# Fitting a helical minibinder to a thioredoxin family protein

A tryptophan on a loop near the N-terminus marks one edge of this site on a thioredoxin family protein from Evansella clarkii. Beside it lies a largely helical surface of aliphatic and polar side chains, which a 76-residue minibinder meets with its first two helices. All structures, gains, losses and ties described here are computed rather than measured.

Target: MMLNCFLWEGKILKKINSGRELSKIIEDSREPLLVYAFTPMCGTCRLAKQLLVVLEQTEGVPAIIEIDINYFKEEAAKWEISSVPCLLYIENSELRDKVYAFESVTKLYSFAKEQ

Starting binder: QSQYADIAEFIIENASSPRRAARVAVMALVLAIRQSGGRLRGISERRVRRAFARVENDWERVRRVIRRFFAEIERQ

Modelled complex:
Amino acid sequence: MMLNCFLWEGKILKKINSGRELSKIIEDSREPLLVYAFTPMCGTCRLAKQLLVVLEQTEGVPAIIEIDINYFKEEAAKWEISSVPCLLYIENSELRDKVYAFESVTKLYSFAKEQ
Amino acid sequence: QSQYADIAEFIIENASSPRRAARVAVMALVLAIRQSGGRLRGISERRVRRAFARVENDWERVRRVIRRFFAEIERQ
Repeated sequence: MMLNCFLWEGKILKKINSGRELSKIIEDSREPLLVYAFTPMCGTCRLAKQLLVVLEQTEGVPAIIEIDINYFKEEAAKWEISSVPCLLYIENSELRDKVYAFESVTKLYSFAKEQ
Repeated sequence: QSQYADIAEFIIENASSPRRAARVAVMALVLAIRQSGGRLRGISERRVRRAFARVENDWERVRRVIRRFFAEIERQ
């Protein structure tokens, strides 16, 4: 039984559900990675996701994955994530920068490119 | 500032072709429709796909359709 929700979630933004899986992706990544932290209860996270799916389709933008921060407490502490939505730029297994202001896709593009 | 208008203009400015712009716009609009749970009035996945299929090789028309749909969402 194939559902559009499986295709949708697997094709728009890849959702990572465990710290082990996230750590493996970060360690295996040879390119910069964008990590989007959200919660289901976050009113502004719907629009944030809208911006990010467009951003991901733009040339020169790193791959984007999403995490429900409720399941990533160790990472939230390590990366000092103080609120959601939050976009993190990770390169060489290290956090380089993060942003909380999802003002426009244009500004997020600048963030993604200017690391 | 209107974030949906910013999305529309970003797609128009950064796509290599009207066909690419249409594809990205359809994907973003379908996401918006699905996230709404059916609460976007008069905007369906079928209507969106049909509108872009008719114009995908014409920059002027694709830009107009992109701006129209994102403005329509913004007003809701």

## Round 1: R34→K

The binder's R34, in helix 2, rests against that tryptophan, target W8. With lysine there, the design scores level with the parent sequence, which stays. K34 finds no lasting partner, so the tryptophan contact seems to be worth little.

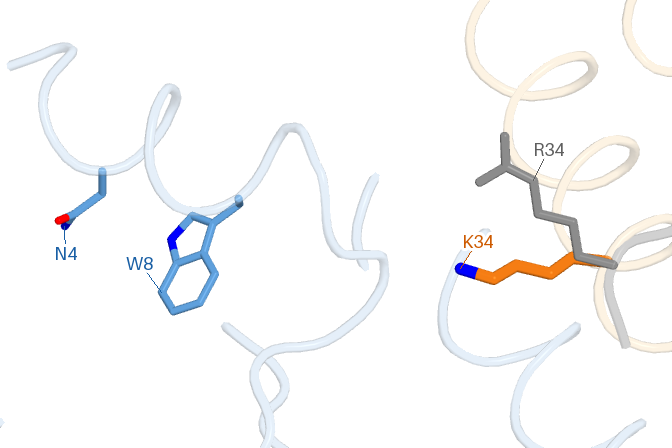
R34→K near target N4 and W8, with the old side chain gray, the new one orange and target residues blue. Each close-up shows one of several predicted models, with close polar atoms joined by dashes; the text counts only contacts that most of the models share.

## Round 2: F10→L + L31→K

F10 in binder helix 1 nestles among target V54, T58, V105, T106 and Y109, while L31 in helix 2 lies against target K49, Q50 and V53. Predicted affinity falls sharply, and the pair is dropped. No reliable pose emerges. Leucine may underfill the ring's pocket, and lysine brings a like charge near K49, but the effects cannot be separated.

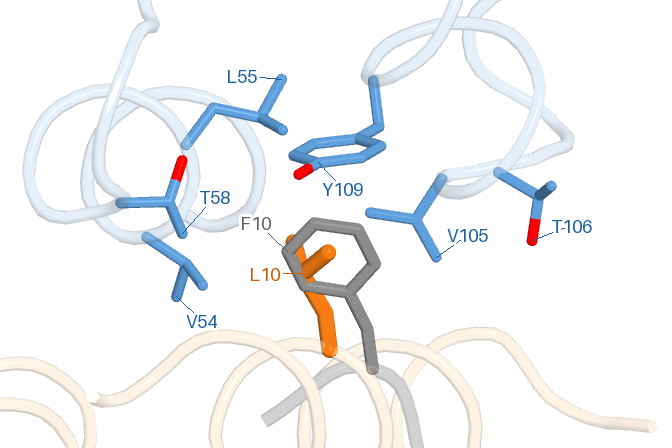
F10→L among target V54, L55, T58, V105, T106 and Y109.

## Round 3: R34→I

A branched hydrocarbon now replaces the arginine lying on target W8. The prediction hardly moves, and arginine stays. I34 only grazes the indole, again suggesting that this contact is dispensable.

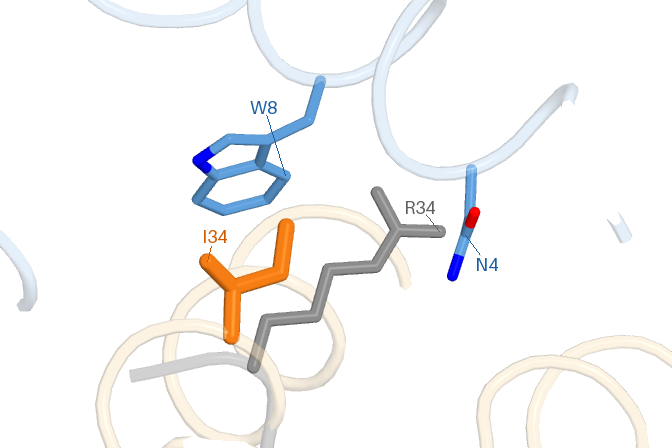
R34→I beside target N4 and W8.

## Round 4: Q35→H

In binder helix 2, Q35 leans on target R46, hydrogen-bonds to it through the binder backbone, and also bonds to target Q50. The modelled interface deteriorates, so glutamine is kept. Histidine still touches R46 but loses the hydrogen bonds, probably because its rigid ring cannot reproduce the geometry of the flexible amide.

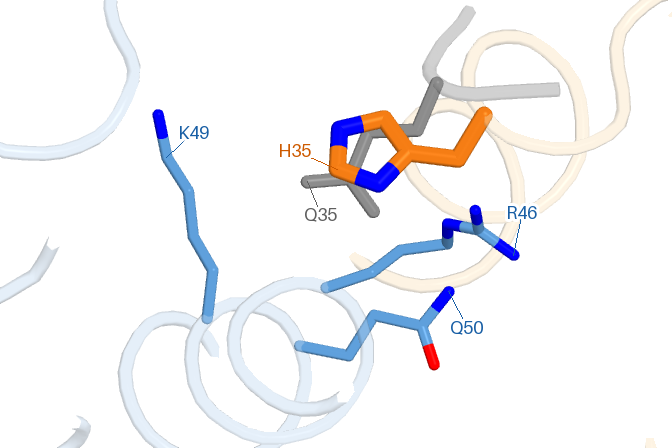
Q35→H with target R46, K49 and Q50.

## Round 5: D6→M + R34→E

D6 in binder helix 1 sits against target S104 and hydrogen-bonds to the V105 and T106 backbone and the T106 side chain. Binder R34 contacts target W8. The variant scores below the parent sequence and is discarded.

M6 merely brushes the target, E34 has no stable contact, and binder Y4 and F10 lose target L47 and T106, respectively. Aspartate appears to cap the start of a target helix, which methionine cannot do. That is the likelier cause, although the charge reversal at 34 may contribute.

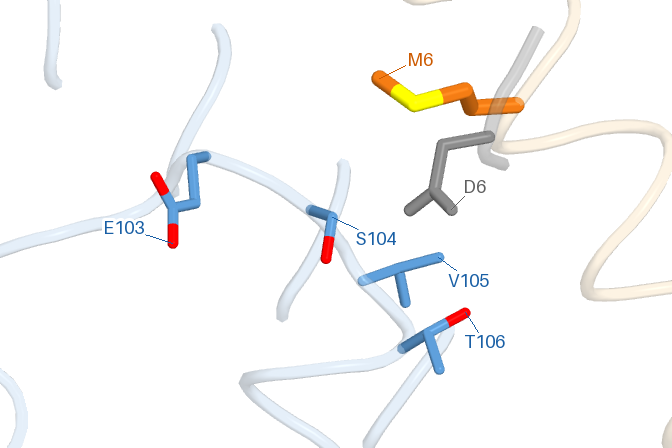
D6→M beside target E103, S104, V105 and T106.

## Round 6: Q3→I + M27→L

Q3 in binder helix 1 touches target L47 and hydrogen-bonds to the backbone of target F102 and E103. M27 in helix 2 meets target V53 and Q57. Predicted affinity rises, and this becomes the parent sequence.

The binder shifts: I3 keeps L47 without the hydrogen bonds, L27 keeps Q57, and L31 reaches target I12. A nonpolar neighbor plausibly suits L47, but either edit could drive the gain.

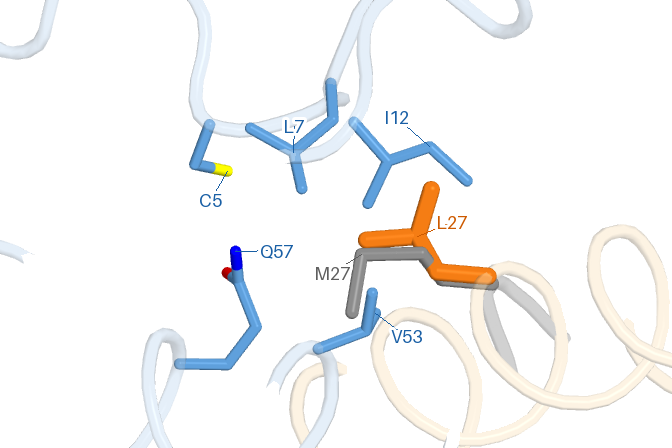
M27→L near target C5, L7, I12, V53 and Q57.

## Round 7: D6→N + R49→K

Binder D6 still touches target S104 and bonds to V105 and T106, whereas R49 in helix 3 has no regular partner. The result is a tie, and neither edit is retained. N6 preserves the aspartate's contacts, and K49 skims target L3. Hydrogen bonding therefore seems to matter more than charge at position 6.

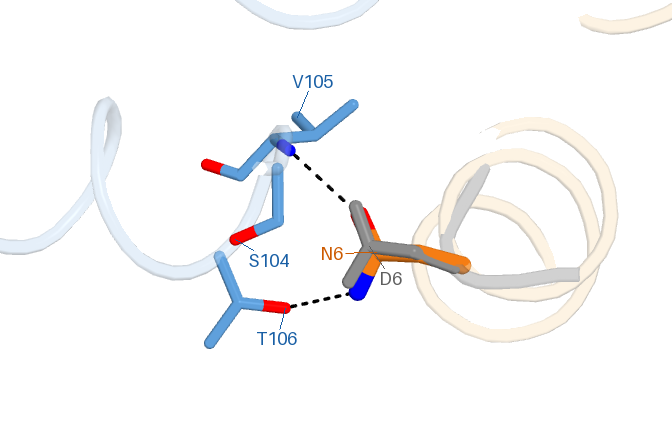
D6→N with target S104, V105 and T106.

## Round 8: F10→N + L27→M

Binder F10 occupies the pocket between target V54 and Y109, and L27 rests on target Q57. By the model, this variant is far less likely to bind, and it is set aside. It cannot be placed with confidence. Trading a large ring for a small amide in a hydrophobic pocket is the natural suspect, though the edit is not tested alone.

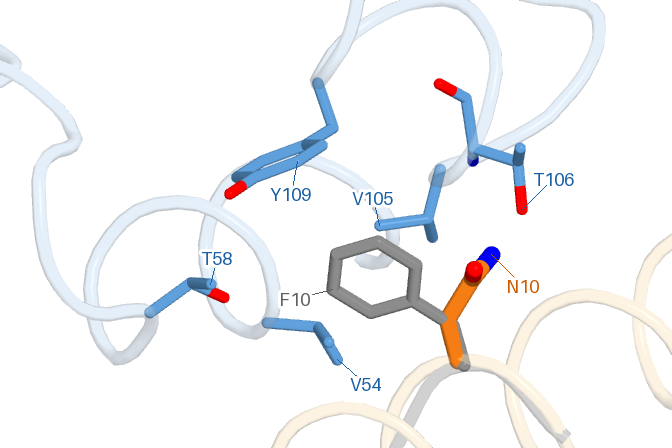
F10→N laid onto the earlier design's pose, among target V54, T58, V105, T106 and Y109.

## Round 9: I43→L

I43 lies in a binder loop with no sustained target contact. Exchanging it for its isomer is neutral, and the parent sequence stands. L43 is equally unengaged. Binder Q35 loses a hydrogen bond to the target R46 backbone, at no evident cost.

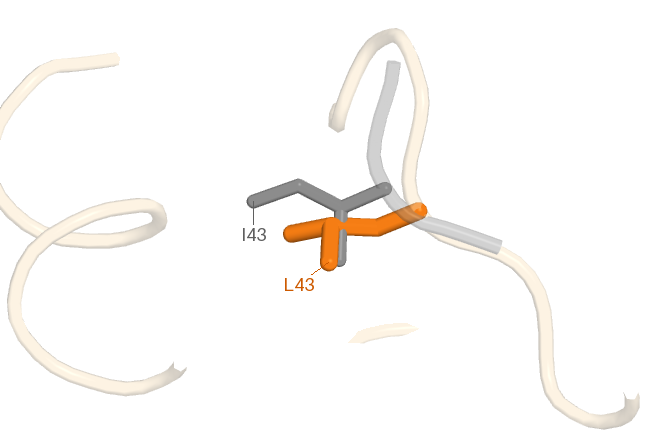
I43→L, with no target residue close enough to draw.

## Round 10: I11→V + V30→I

I11 in binder helix 1 touches target V54, while V30 in helix 2 now has no steady partner. Predicted affinity holds about level, and the edits are left behind. V11 still reaches V54 and I30 gains nothing, so these small size changes apparently leave the packing intact.

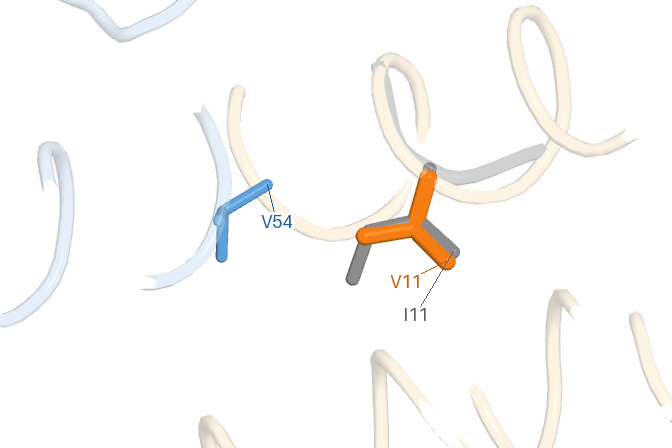
I11→V against target V54.

## Round 11: R20→F + R34→M

In binder helix 2, R20 hydrogen-bonds to the backbone and side chain of target Q57, and R34 is currently free of the target. The variant scores far below the parent sequence and is rejected. With no trustworthy pose, contacts cannot explain why. The bulky ring may fit poorly, or replacing both charges with greasy groups may disturb the docking.

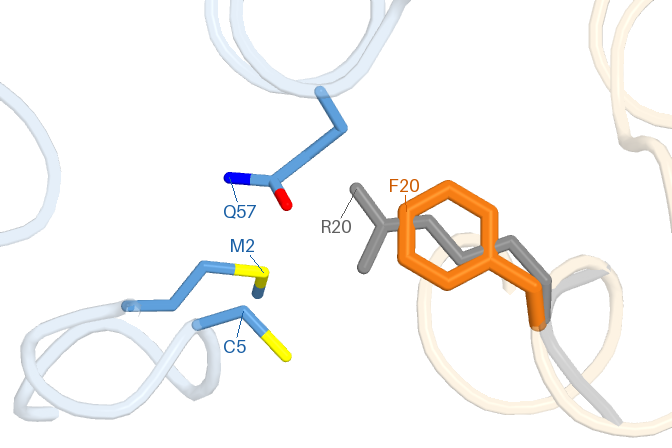
R20→F laid onto the earlier design's pose, near target M2, C5 and Q57.

## Round 12: S2→G + I3→Q

Binder S2 is a loop residue without a target partner, and I3 lies on target L47. The pair is predicted to destabilize the complex and is not kept. Q3 touches L47 without recovering its original hydrogen bonds. The pose moves, and binder D6 loses its contact with target S104 and its bond to the T106 side chain. Isoleucine may help seat helix 1, though glycine could also loosen that end.

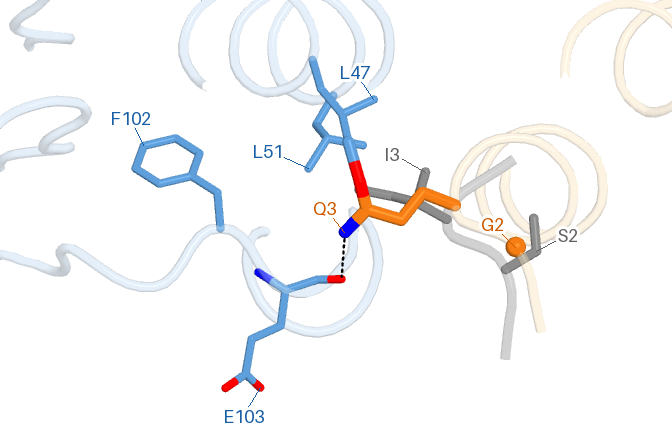
S2→G + I3→Q near target L47, L51, F102 and E103.

## Round 13: V30→L

Binder V30 makes no persistent contact from helix 2. Leucine leaves the modelled interface about as good as before, so valine remains. Even the longer side chain seems unable to find a hold on the target.

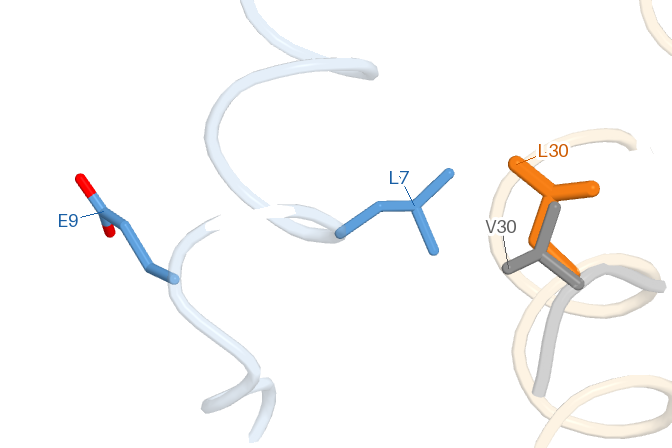
V30→L near target L7 and E9.

## Round 14: S16→R + A51→R

Neither S16, in a binder loop, nor A51, in helix 3, engages the target. The double edit scores alongside the parent sequence and is not adopted. R16 forms a salt bridge with target E59, while R51 finds nothing. An exposed ion pair may barely repay the cost of shedding water.

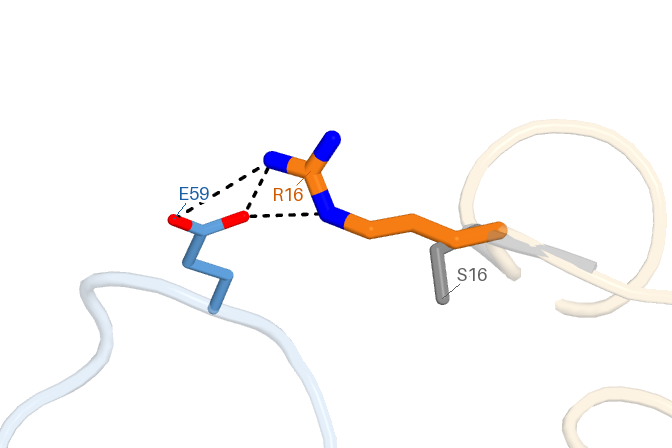
S16→R beside target E59.

## Round 15: I7→M

I7, in binder helix 1, contacts only target L51. The modelled interface improves, and methionine enters the parent sequence. M7 spans target Q50, L51, V54 and V105, so its longer, unbranched chain probably fills space that isoleucine leaves open. Binder I3, Y4 and L27 gain contacts with target E103, Q50 and K11, respectively, while L31 lets go of target I12.

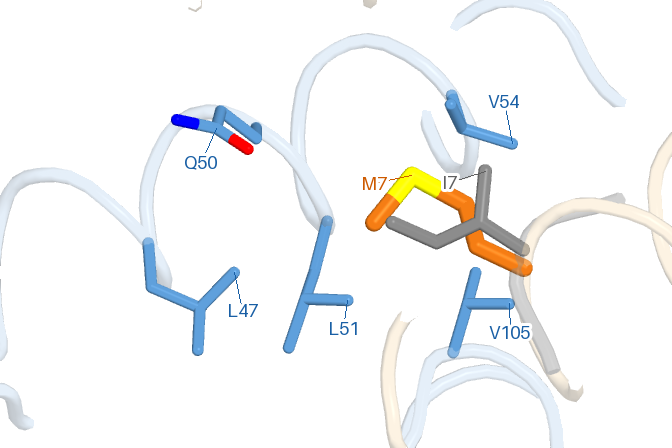
I7→M among target L47, Q50, L51, V54 and V105.

## Round 16: R20→T

This edit shortens the binder side chain that hydrogen-bonds to target Q57. Predicted affinity is essentially unchanged, and arginine stays. T20 makes no lasting contact, so those bonds look expendable. Round 11's large drop more likely reflects the phenylalanine, the accompanying methionine or their combination.

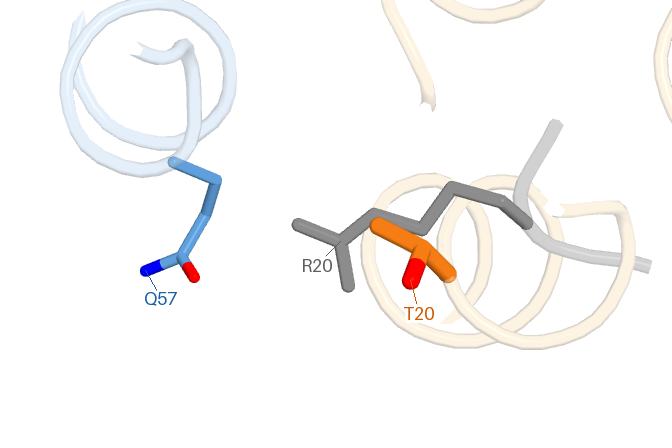
R20→T near target Q57.

## Round 17: L27→M

Binder L27 now lies against target G10, K11, V53 and Q57. Restoring methionine gives a comparable result, and leucine is retained. M27 keeps only V53 and Q57, apparently enough. This points toward position 3 for round 6's gain and position 10 for round 8's loss, although the surrounding sequence has since changed.

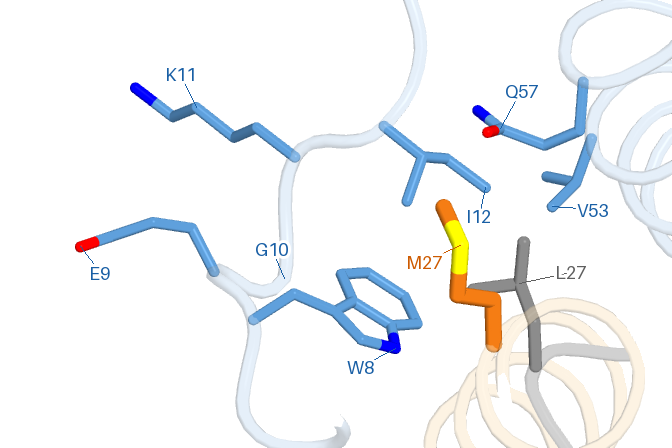
L27→M near target G10, K11, V53 and Q57.

## What this target wants from a binder

The best design is that of round 15. It carries Q3→I + I7→M + M27→L, scores far above the start and has a confidently predicted interface.

Final binder: QSIYADMAEFIIENASSPRRAARVAVLALVLAIRQSGGRLRGISERRVRRAFARVENDWERVRRVIRRFFAEIERQ

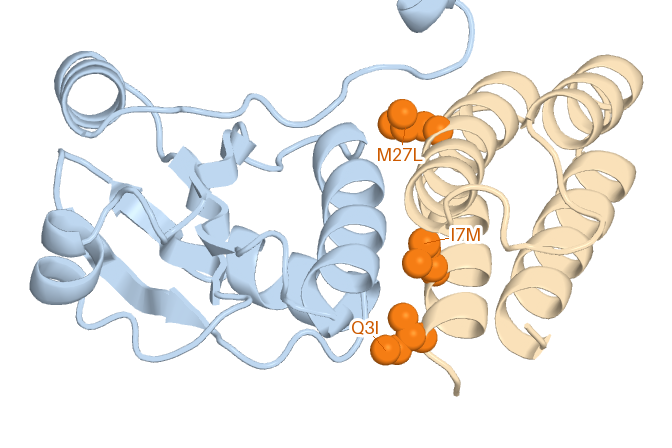
The final complex, with the target pale blue, the binder pale orange and side chains that differ from the start as orange spheres.

The predictions favor a hydrophobic stripe along binder helix 1: isoleucine at 3 against target L47 and L51, flexible methionine at 7 reaching V54 and V105, and phenylalanine at 10 beside Y109. Of these, only the methionine's benefit is isolated by a single edit. Helix 2 covers target V53 with leucine or methionine at 27 and leucine at 31.

Around that core, they favor well-placed hydrogen bonds: aspartate or asparagine at binder position 6 for target V105 and T106, and glutamine at 35 for target R46 and Q50. Contacts from binder 16, 20 and 34 appear to add little, including the one to the conspicuous tryptophan.

They disfavor histidine at binder position 35. On the evidence of paired edits, they also argue against shrinking F10, charging position 31, removing hydrogen bonding at 6, combining glycine at 2 with glutamine at 3, or making both 20 and 34 hydrophobic.